# Side-chain swaps in a nanobody against an NTF2 family protein

The target is a nuclear transport factor 2 (NTF2) family protein from a Chloroflexota bacterium, and the sequence used may be a single domain of it. The site spans helical surface and adjoining loops, with a strand at its edge, and mixes hydrophobic side chains with charged ones.

Target sequence: MDEPAVRSQAQAFCDALAAGDVDRAIEDFSPELRRNIGEVLALLPLPANEVAIDSIDHGGTGYNVILRLAGEVDEVMIQTRWKDRDGRPTIVEASHLSKTERAIPDAEADDEAAADGSA

Starting nanobody (VHH) sequence: QVQLQESGGGLVQAGGSLRLSCAASGSISSIKAMGWYRQAPGKEREFVATINYNGITVYADSVKGRFTISRDNAKNTVYLQMNSLKPEDTAVYYCAVTIPTTSSSGDYKTYWGQGTQVTVSS

Predicted structure:
């Protein structure tokens, strides 16, 4: 299993989530991860407007792939661990790295922008 | 602190139906996901179905077309309608809910029910 194979599979995972095809996305999960699938789905801001690979790093016997998911009201960074399972890159772990709530742009952003944007 | 109250398990003949319910109460901020898992004797716990706060559902392949998960957000309750039951569905069924630990940290915690026995006789 090499980085191009991991990148290709991780891109398919991201594309599935962005399309709302959660059944396809979970095909990339290991059996161990599927035993806790509700926790993994709770990490993801679904439905997501954008799902992208942020970075891929080789380490040990697999790859760490950082994903950036943009939901309706928040942006989440997820670390996923990928290992080879019968010739297929497979997610064996997923954890939350960060969550950023998007400001609702109507009231609060306008107040701060009006106060600061005296231009 | 969250409390889960499960109901609806029991003994049923193959081909029959059961409906499981699980109500969450206590200090609940926002339930991100609710779901059902099951464990047969001598086996590891397996995923059955989950539903997120926006109504997105996922099912294990073994139950698709037979089981339906739903939630009532006003009651913080998740349901599992189990139709066309088979002896292989025999297991202890666990409710699970996933809730943020704090609104600012992005961390989540999953709470588990005590489990309810479902037994499907041939």
């Amino acid at each position: 299993m090499d980085e191009p194979a991991v990148r290709s599979q991780a891109q398919a995972f991201c594309d599935a989530l962005a399309a709302g095809d959660v059944d396809r996305a979970i095909e990339d999960f290991s059996p161990e991860l599927r035993r806790n699938i509700g926790e993994v789905l709770a990490l993801l801001p679904l439905p997501a407007n954008e799902v992208a690979i942020d970075s891929i790093d080789h380490g040990g016997t697999g790859y760490n792939v950082i994903l950036r998911l943009a939901g309706e009201v928040d942006e989440v960074m997820i670390q996923t661990r990928w290992k080879d399972r019968d010739g297929r890159p497979t997610i064996v772990e997923a954890s939350h790295l960060s969550k950023t709530e998007r400001a609702i742009p109507d009231a609060e952003a306008d107040d701060e922008a009006a106060a600061d944007g005296s231009a | 602190q969250v409390q889960l109250q499960e109901s609806g398990g029991g003994l049923v003949q193959a081909g029959g139906s059961l409906r499981l319910s699980c109500a969450a109460s206590g200090s609940i901020s926002s339930i991100k996901a609710m779901g059902w898992y099951r464990q047969a004797p001598g086996k590891e716990r397996e995923f059955v179905a989950t539903i997120n706060y926006n109504g997105i559902t996922v099912y294990a392949d073994s139950v698709k077309g037979r089981f339906t998960i739903s939630r009532d957000n006003a009651k913080n309750t998740v349901y599992l309608q189990m139709n066309s039951l088979k002896p292989e569905d025999t297991a202890v069924y666990y409710c699970a809910v996933t809730i943020p630990t704090t609104s600012s940290s992005g961390d989540y915690k999953t709470y588990w029910g005590q489990g309810t026995q479902v037994t499907v006789s041939s």

Residues are numbered sequentially along each chain, without an antibody numbering scheme. All structures here are computed, so every effect on binding is a prediction and none is a measurement.

At the start, the nanobody's framework meets target Arg35 through Gly38 and reaches Asp23. CDR2 lies along target Val22, Leu41, Leu46 and Pro47, while CDR1 and CDR3 converge on Ala42. Every swap is in the binder, and each design is built on and compared with the best one so far, called the reference.

## 1. Tyr53Phe + Asn54Phe

The predicted effect of this CDR2 pair is neutral. Position 53 has no lasting hold on the target with either ring. Asn54 hydrogen-bonds to the backbone of target Leu46, which phenylalanine cannot do, although it keeps contact with Pro47 and reaches Glu72.

Elsewhere, binder Lys32 gains a salt bridge to target Asp74, while binder Glu44 loses one to Arg35. Gains and losses may cancel, and the starting design remains the reference.

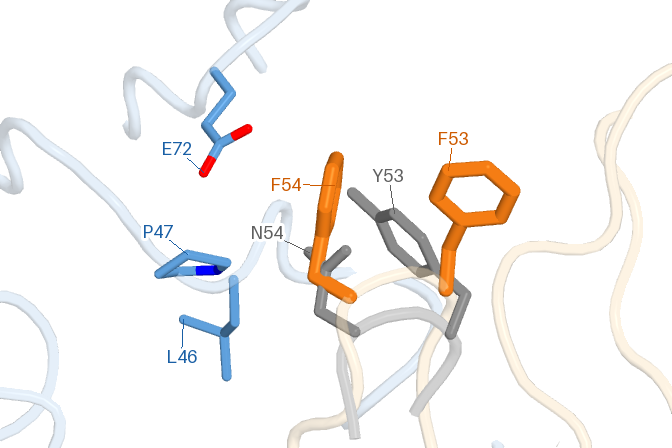
Tyr53Phe + Asn54Phe near target Leu46, Pro47 and Glu72, with old side chains in gray, new ones in orange and target residues in blue. Each close-up shows one of several predicted models, with close polar atoms joined by dashes; the text counts only contacts that most of the models share.

## 2. Thr98Val + Ser105Thr

With these CDR3 swaps, the design is about as likely to bind as the reference, by the model. Valine resembles threonine in shape, and at position 98 it keeps contact with target Ala42 while adding Glu39. Position 105 only grazes target His96 with either residue. Such conservative changes seem to matter little, and neither is kept.

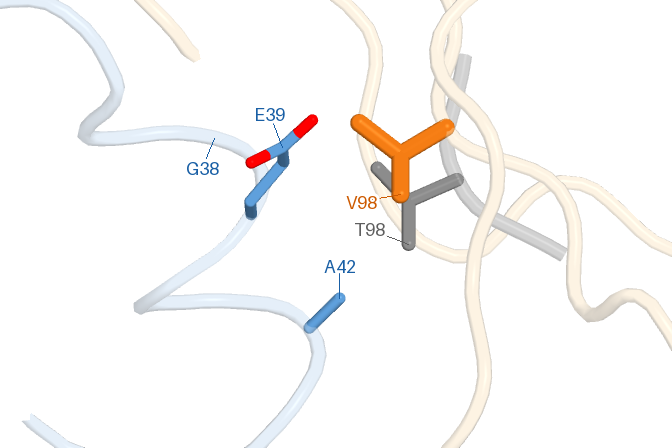
Thr98Val beside target Gly38, Glu39 and Ala42.

## 3. Lys32Arg + Ile56Val

Here the predicted effect is positive. In CDR1, Arg32 rests against target Ala42 as lysine did, and adds a hydrogen bond to its backbone and a salt bridge to Asp74. The positive charge of target Lys99 remains close. In CDR2, the smaller Val56 preserves contact with target Leu46 and Pro47, and binder Thr50 now touches Gly38.

Arginine's broad guanidinium group offers more ways to donate hydrogen bonds and plausibly helps, but neither swap is tested alone. Both enter the new reference.

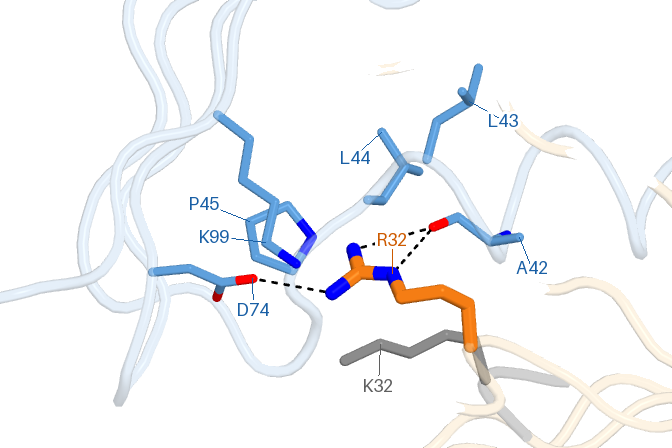
Lys32Arg with target Ala42 through Pro45, Asp74 and Lys99.

## 4. Asn52Arg

This swap makes the design far less likely to bind, by the model. Asn52 in CDR2 hydrogen-bonds to the backbone of target Leu46. With arginine there, no reliable arrangement of the complex emerges, so new contacts cannot be read. A long, charged chain probably cannot reproduce the geometry of the short amide against this loop. Asn52 stays.

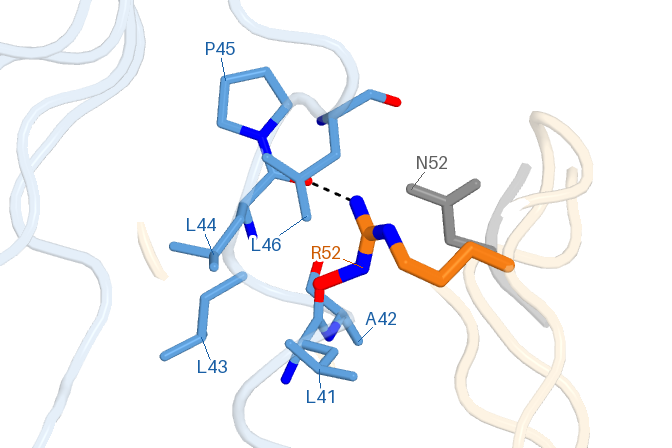
Asn52Arg beside the target stretch from Leu41 to Leu46.

## 5. Asn54Tyr + Gly106Lys

The pair has a negative predicted effect and is dropped. Tyr54 lies against target Leu46 and Pro47 but gives up asparagine's hydrogen bond. In CDR3, Gly106 bonds to target His96 through its own backbone, whereas Lys106 leans on His96 and Leu97 and bonds to the Leu97 backbone. Binder Arg32 also loses its hydrogen bond to Ala42.

Design 1 accommodates a ring at position 54, so the lost asparagine bond is not a sufficient explanation, and the cost cannot be assigned to either swap.

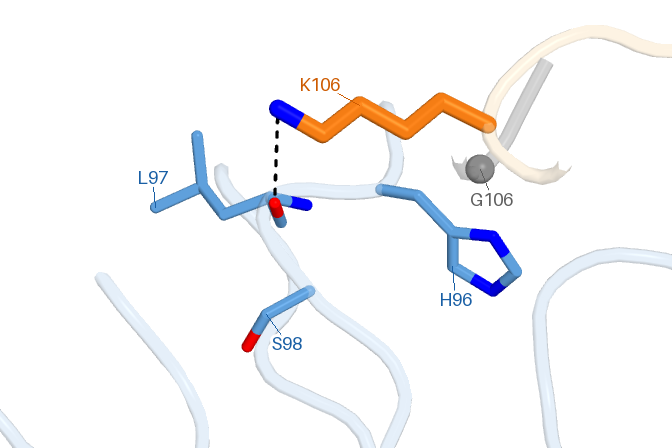
Gly106Lys next to target His96, Leu97 and Ser98.

## 6. Thr110Arg

By the model, this design is less likely to bind. Thr110 in CDR3 hydrogen-bonds to target Glu39, and arginine replaces that bond with a salt bridge and side-chain contact. The charges match, so the contacts alone do not explain the decline. One possibility is that immobilizing and desolvating a flexible arginine costs more than the ion pair returns. Threonine is retained.

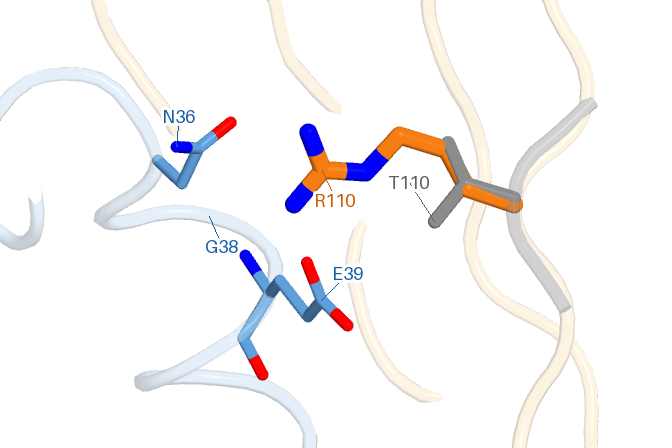
Thr110Arg near target Asn36, Gly38 and Glu39.

## 7. Val58Ala

The predicted effect is strongly positive. Val58 in CDR2 touches target Val22, Ile26 and Leu41, while alanine reaches only Val22. Framework Tyr37, however, gains contact with target Arg35 and Asn36 and a hydrogen bond to the Ile37 backbone.

The design improves even though binder Arg32 loses its salt bridge to Asp74, and binder Ala33 and Thr50 lose contact with Ala42 and Gly38, respectively. Removing bulk may let the framework settle more snugly against the target. This design becomes the reference.

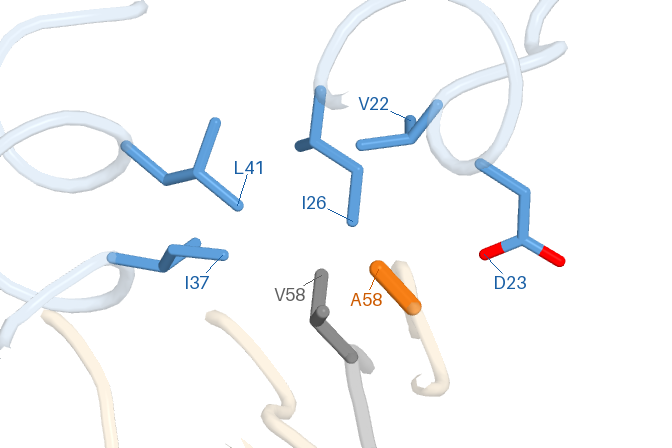
Val58Ala facing target Val22, Asp23, Ile26, Ile37 and Leu41.

## 8. Ser30Arg

Arginine at this CDR1 position has a negative predicted effect. Neither side chain engages the target consistently, and the only contact lost is between binder Ser105 and target Lys99. The contacts offer no clear cause, and Ser30 stays.

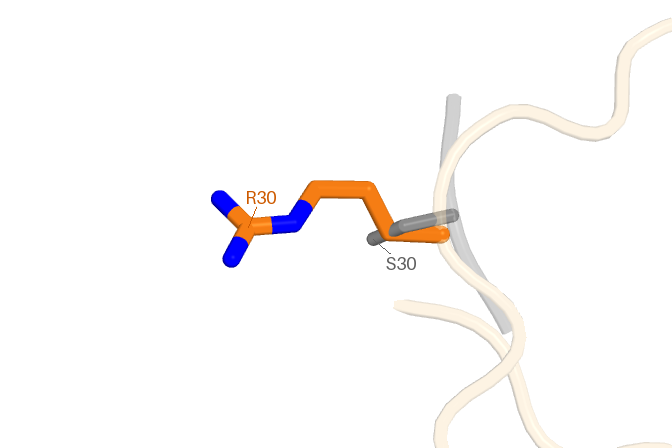
Ser30Arg, with no target residue close enough to be drawn.

## 9. Thr98His

The model makes this design much less likely to bind. Thr98 touches target Ala42, and histidine extends the contact to Gly38 and Glu39. Since valine is tolerated in design 2, the likely problem is the ring's size or shape, which may crowd the target helix. Touching more residues need not mean a better fit, and the swap is discarded.

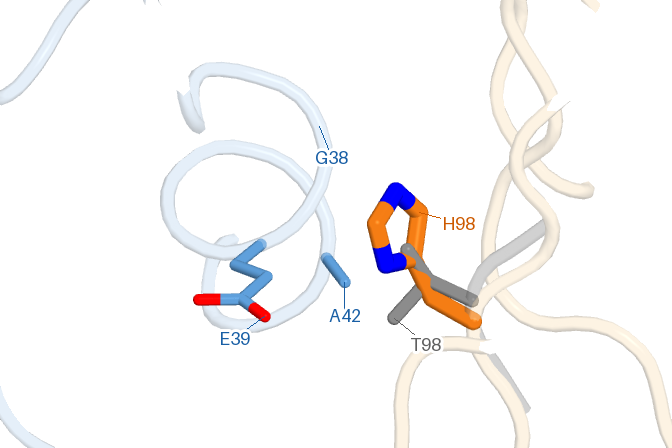
Thr98His against target Gly38, Glu39 and Ala42.

## 10. Tyr53Ile

The predicted effect is negative, so the reference stands. Tyr53 brushes target Leu44, Pro45 and Leu46, and isoleucine makes no persistent contact. With phenylalanine tolerated in design 1, an aromatic ring may help cover this loop or support the shape of CDR2, though such faint contacts are weak evidence.

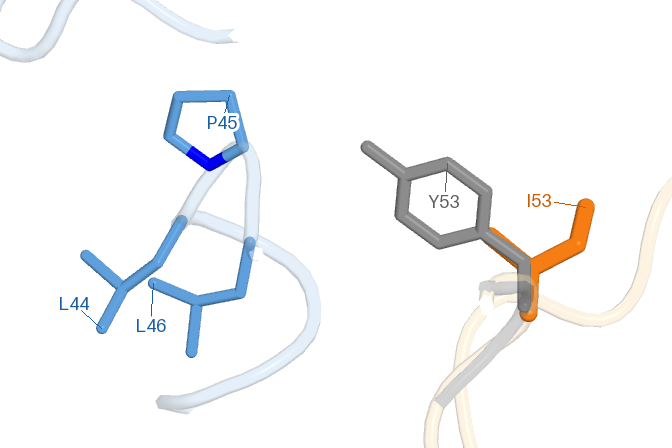
Tyr53Ile near target Leu44, Pro45 and Leu46.

## 11. Ala33Lys

This CDR1 swap has a strongly negative predicted effect. Ala33 sits against target Gly38, and with lysine the model finds no dependable binding position. A long side chain probably lacks room against the helix, and burying its charge would add a further cost. The reference is unchanged.

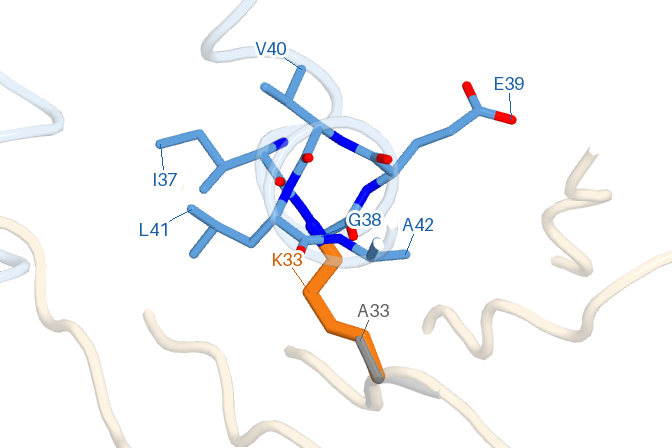
Ala33Lys laid onto the earlier design's pose, beside target Ile37 through Ala42.

## 12. Ala33Val

Valine at the same position makes the design more likely to bind, by the model. It keeps alanine's contact with target Gly38 and adds Leu41 and Ala42. Other binder residues gain contacts too: Tyr37 with target Ile37, Thr50 with Leu41, and Thr98 with Gly38.

Glycine's missing side chain leaves a shallow space on the helix, which a compact hydrophobic branch appears to fill where lysine cannot fit. Val33 joins the reference.

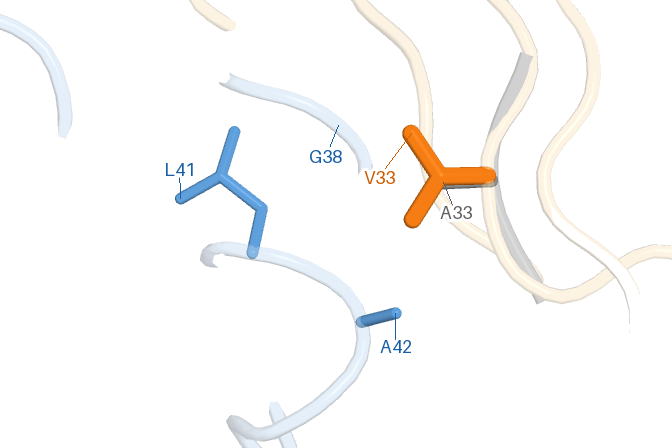
Ala33Val against target Gly38, Leu41 and Ala42.

## 13. Ser105Leu + Tyr108Glu

Together these CDR3 swaps have a negative predicted effect. Ser105 now hydrogen-bonds to target His96 and touches Lys99, while leucine only skims His96. Glu108 keeps tyrosine's contacts with target Ala42 and Leu43 but puts a charge against nonpolar side chains.

Binder Arg32 loses a hydrogen bond to the target Leu44 backbone, and binder Thr98 trades Gly38 and Glu39 for Ala42. Either swap could contribute, and neither is carried forward.

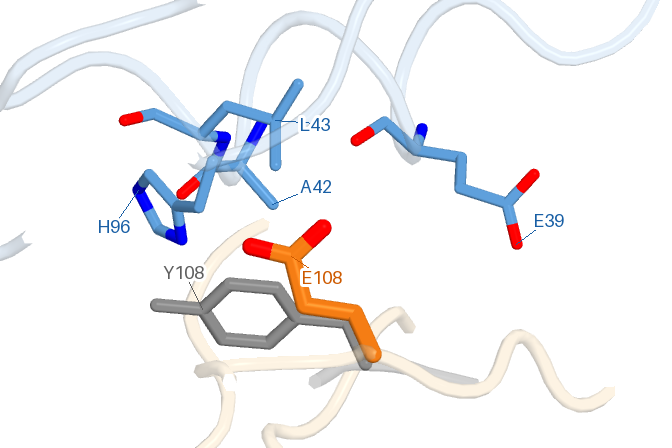
Tyr108Glu among target Glu39, Ala42, Leu43 and His96.

## 14. Asn52Ser + Gly106Ala

This design is less likely to bind, by the model, and is set aside. Ser52 appears too short to keep asparagine's bond to the target Leu46 backbone. Ala106 makes firmer contact with target His96 than glycine does.

Binder Asn54 and Val56 both lose target Pro47, and Ala58 loses Val22. The pattern suggests a loosened CDR2, although the paired swaps leave the cause uncertain.

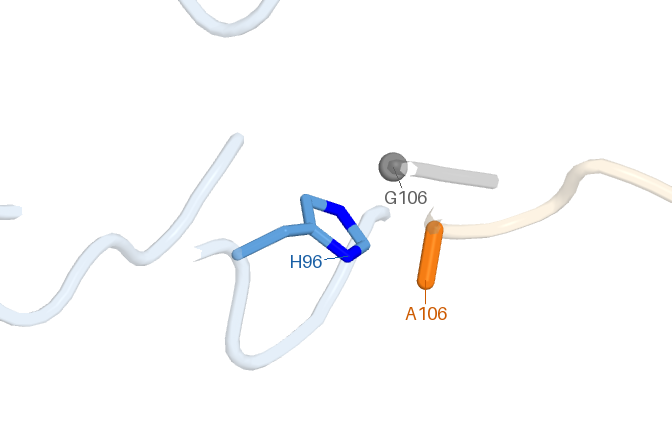
Gly106Ala beside target His96.

## 15. Tyr108Asp

The predicted effect is negative, and the binder shifts on the target. Tyrosine covers target Ala42 and Leu43, whereas aspartate makes only glancing contact with Glu39 and Ala42. Binder Arg32 and Ser105 lose their hydrogen bonds to Leu44 and His96, and Thr98 moves from Gly38 toward Ala42.

As design 13 also suggests, an acid seems a poor substitute for a ring on this nonpolar patch near target Glu39. Tyr108 stays.

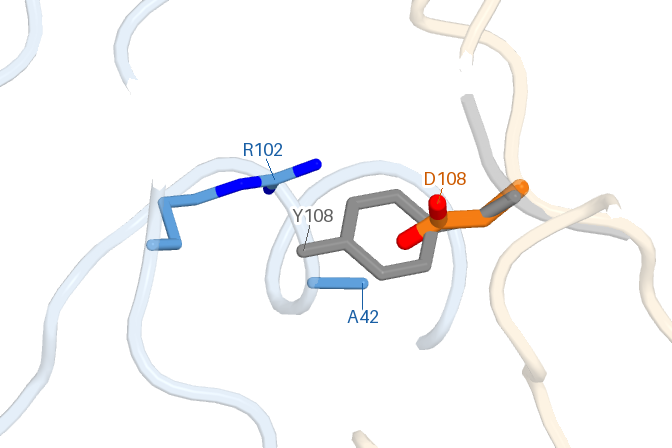
Tyr108Asp with target Ala42 and Arg102, the old binder laid onto the new pose.

## 16. Asn52Ala

Alanine leaves the design far less likely to bind, by the model. The hydrogen bond to target Leu46 disappears, and binder Asn54 and Val56 again lose Pro47. This time the swap is isolated. Alongside the arginine and serine designs, it suggests that asparagine has the length and polarity to anchor CDR2 on the target loop. Asn52 is kept.

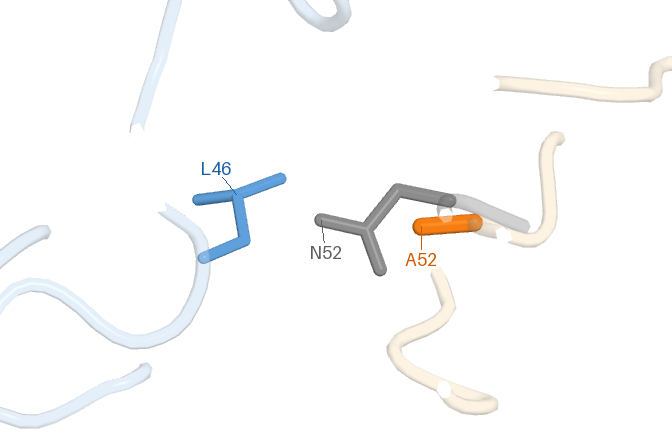
Asn52Ala beside target Leu46.

## 17. Tyr59Thr + Ser105Asp

The predicted effect is roughly neutral, and the reference holds. Position 59 in CDR2 bonds to target Asp23 through its own backbone, so threonine can preserve the interaction. Asp105 loses serine's hydrogen bond to target His96 and its contact with Lys99, forming no salt bridge in return. Binder Arg32 loses its bond to Leu44, and Ala58 its contact with Val22. These interactions appear dispensable in this combination.

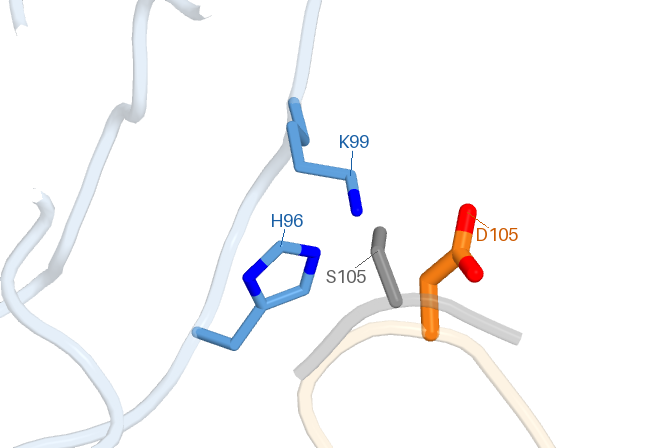
Ser105Asp near target His96 and Lys99.

## What the predictions favor

The best design overall is design 12, carrying Lys32Arg + Ala33Val + Ile56Val + Val58Ala. By the model, it is far more likely to bind than the starting nanobody, and its predicted interface is confident.

Final sequence: QVQLQESGGGLVQAGGSLRLSCAASGSISSIRVMGWYRQAPGKEREFVATINYNGVTAYADSVKGRFTISRDNAKNTVYLQMNSLKPEDTAVYYCAVTIPTTSSSGDYKTYWGQGTQVTVSS

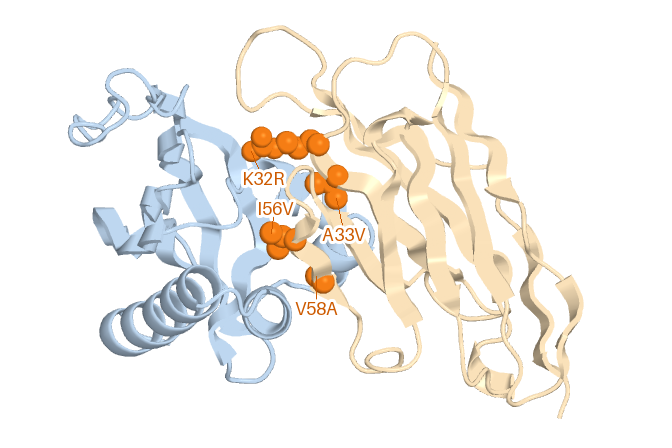
The final complex, with the target in pale blue, the binder in pale orange and side chains that differ from the start as orange spheres.

The predictions favor a close, compact fit against target Gly38, Leu41 and Ala42. Valine suits binder position 33, threonine or valine suits 98, and tyrosine at 108 covers target Ala42 and Leu43. Near target Val22, a small alanine at binder position 58 is much preferred to valine. Framework Tyr37, Glu44, Arg45 and Phe47 line target Arg35 through Gly38, and Lys64 pairs with Asp23, though none of these is varied.

Polar contacts seem to need the right reach. Binder Asn52 bonds to the target Leu46 backbone, with Asn54 and Val56 alongside at Leu46 and Pro47, and Thr110 meets target Asn36 and Glu39. Arg32, adopted together with Val56, bonds to the target backbone at Ala42 and Leu44. An aromatic ring is favored at binder position 53, while 59 and 105 show some tolerance.

The predictions argue against replacing Asn52, placing lysine at 33 or histidine at 98, putting an acid at 108, and introducing arginine at 30 or 110. On this target, they reward side chains that fit the available space more than added bulk or charge.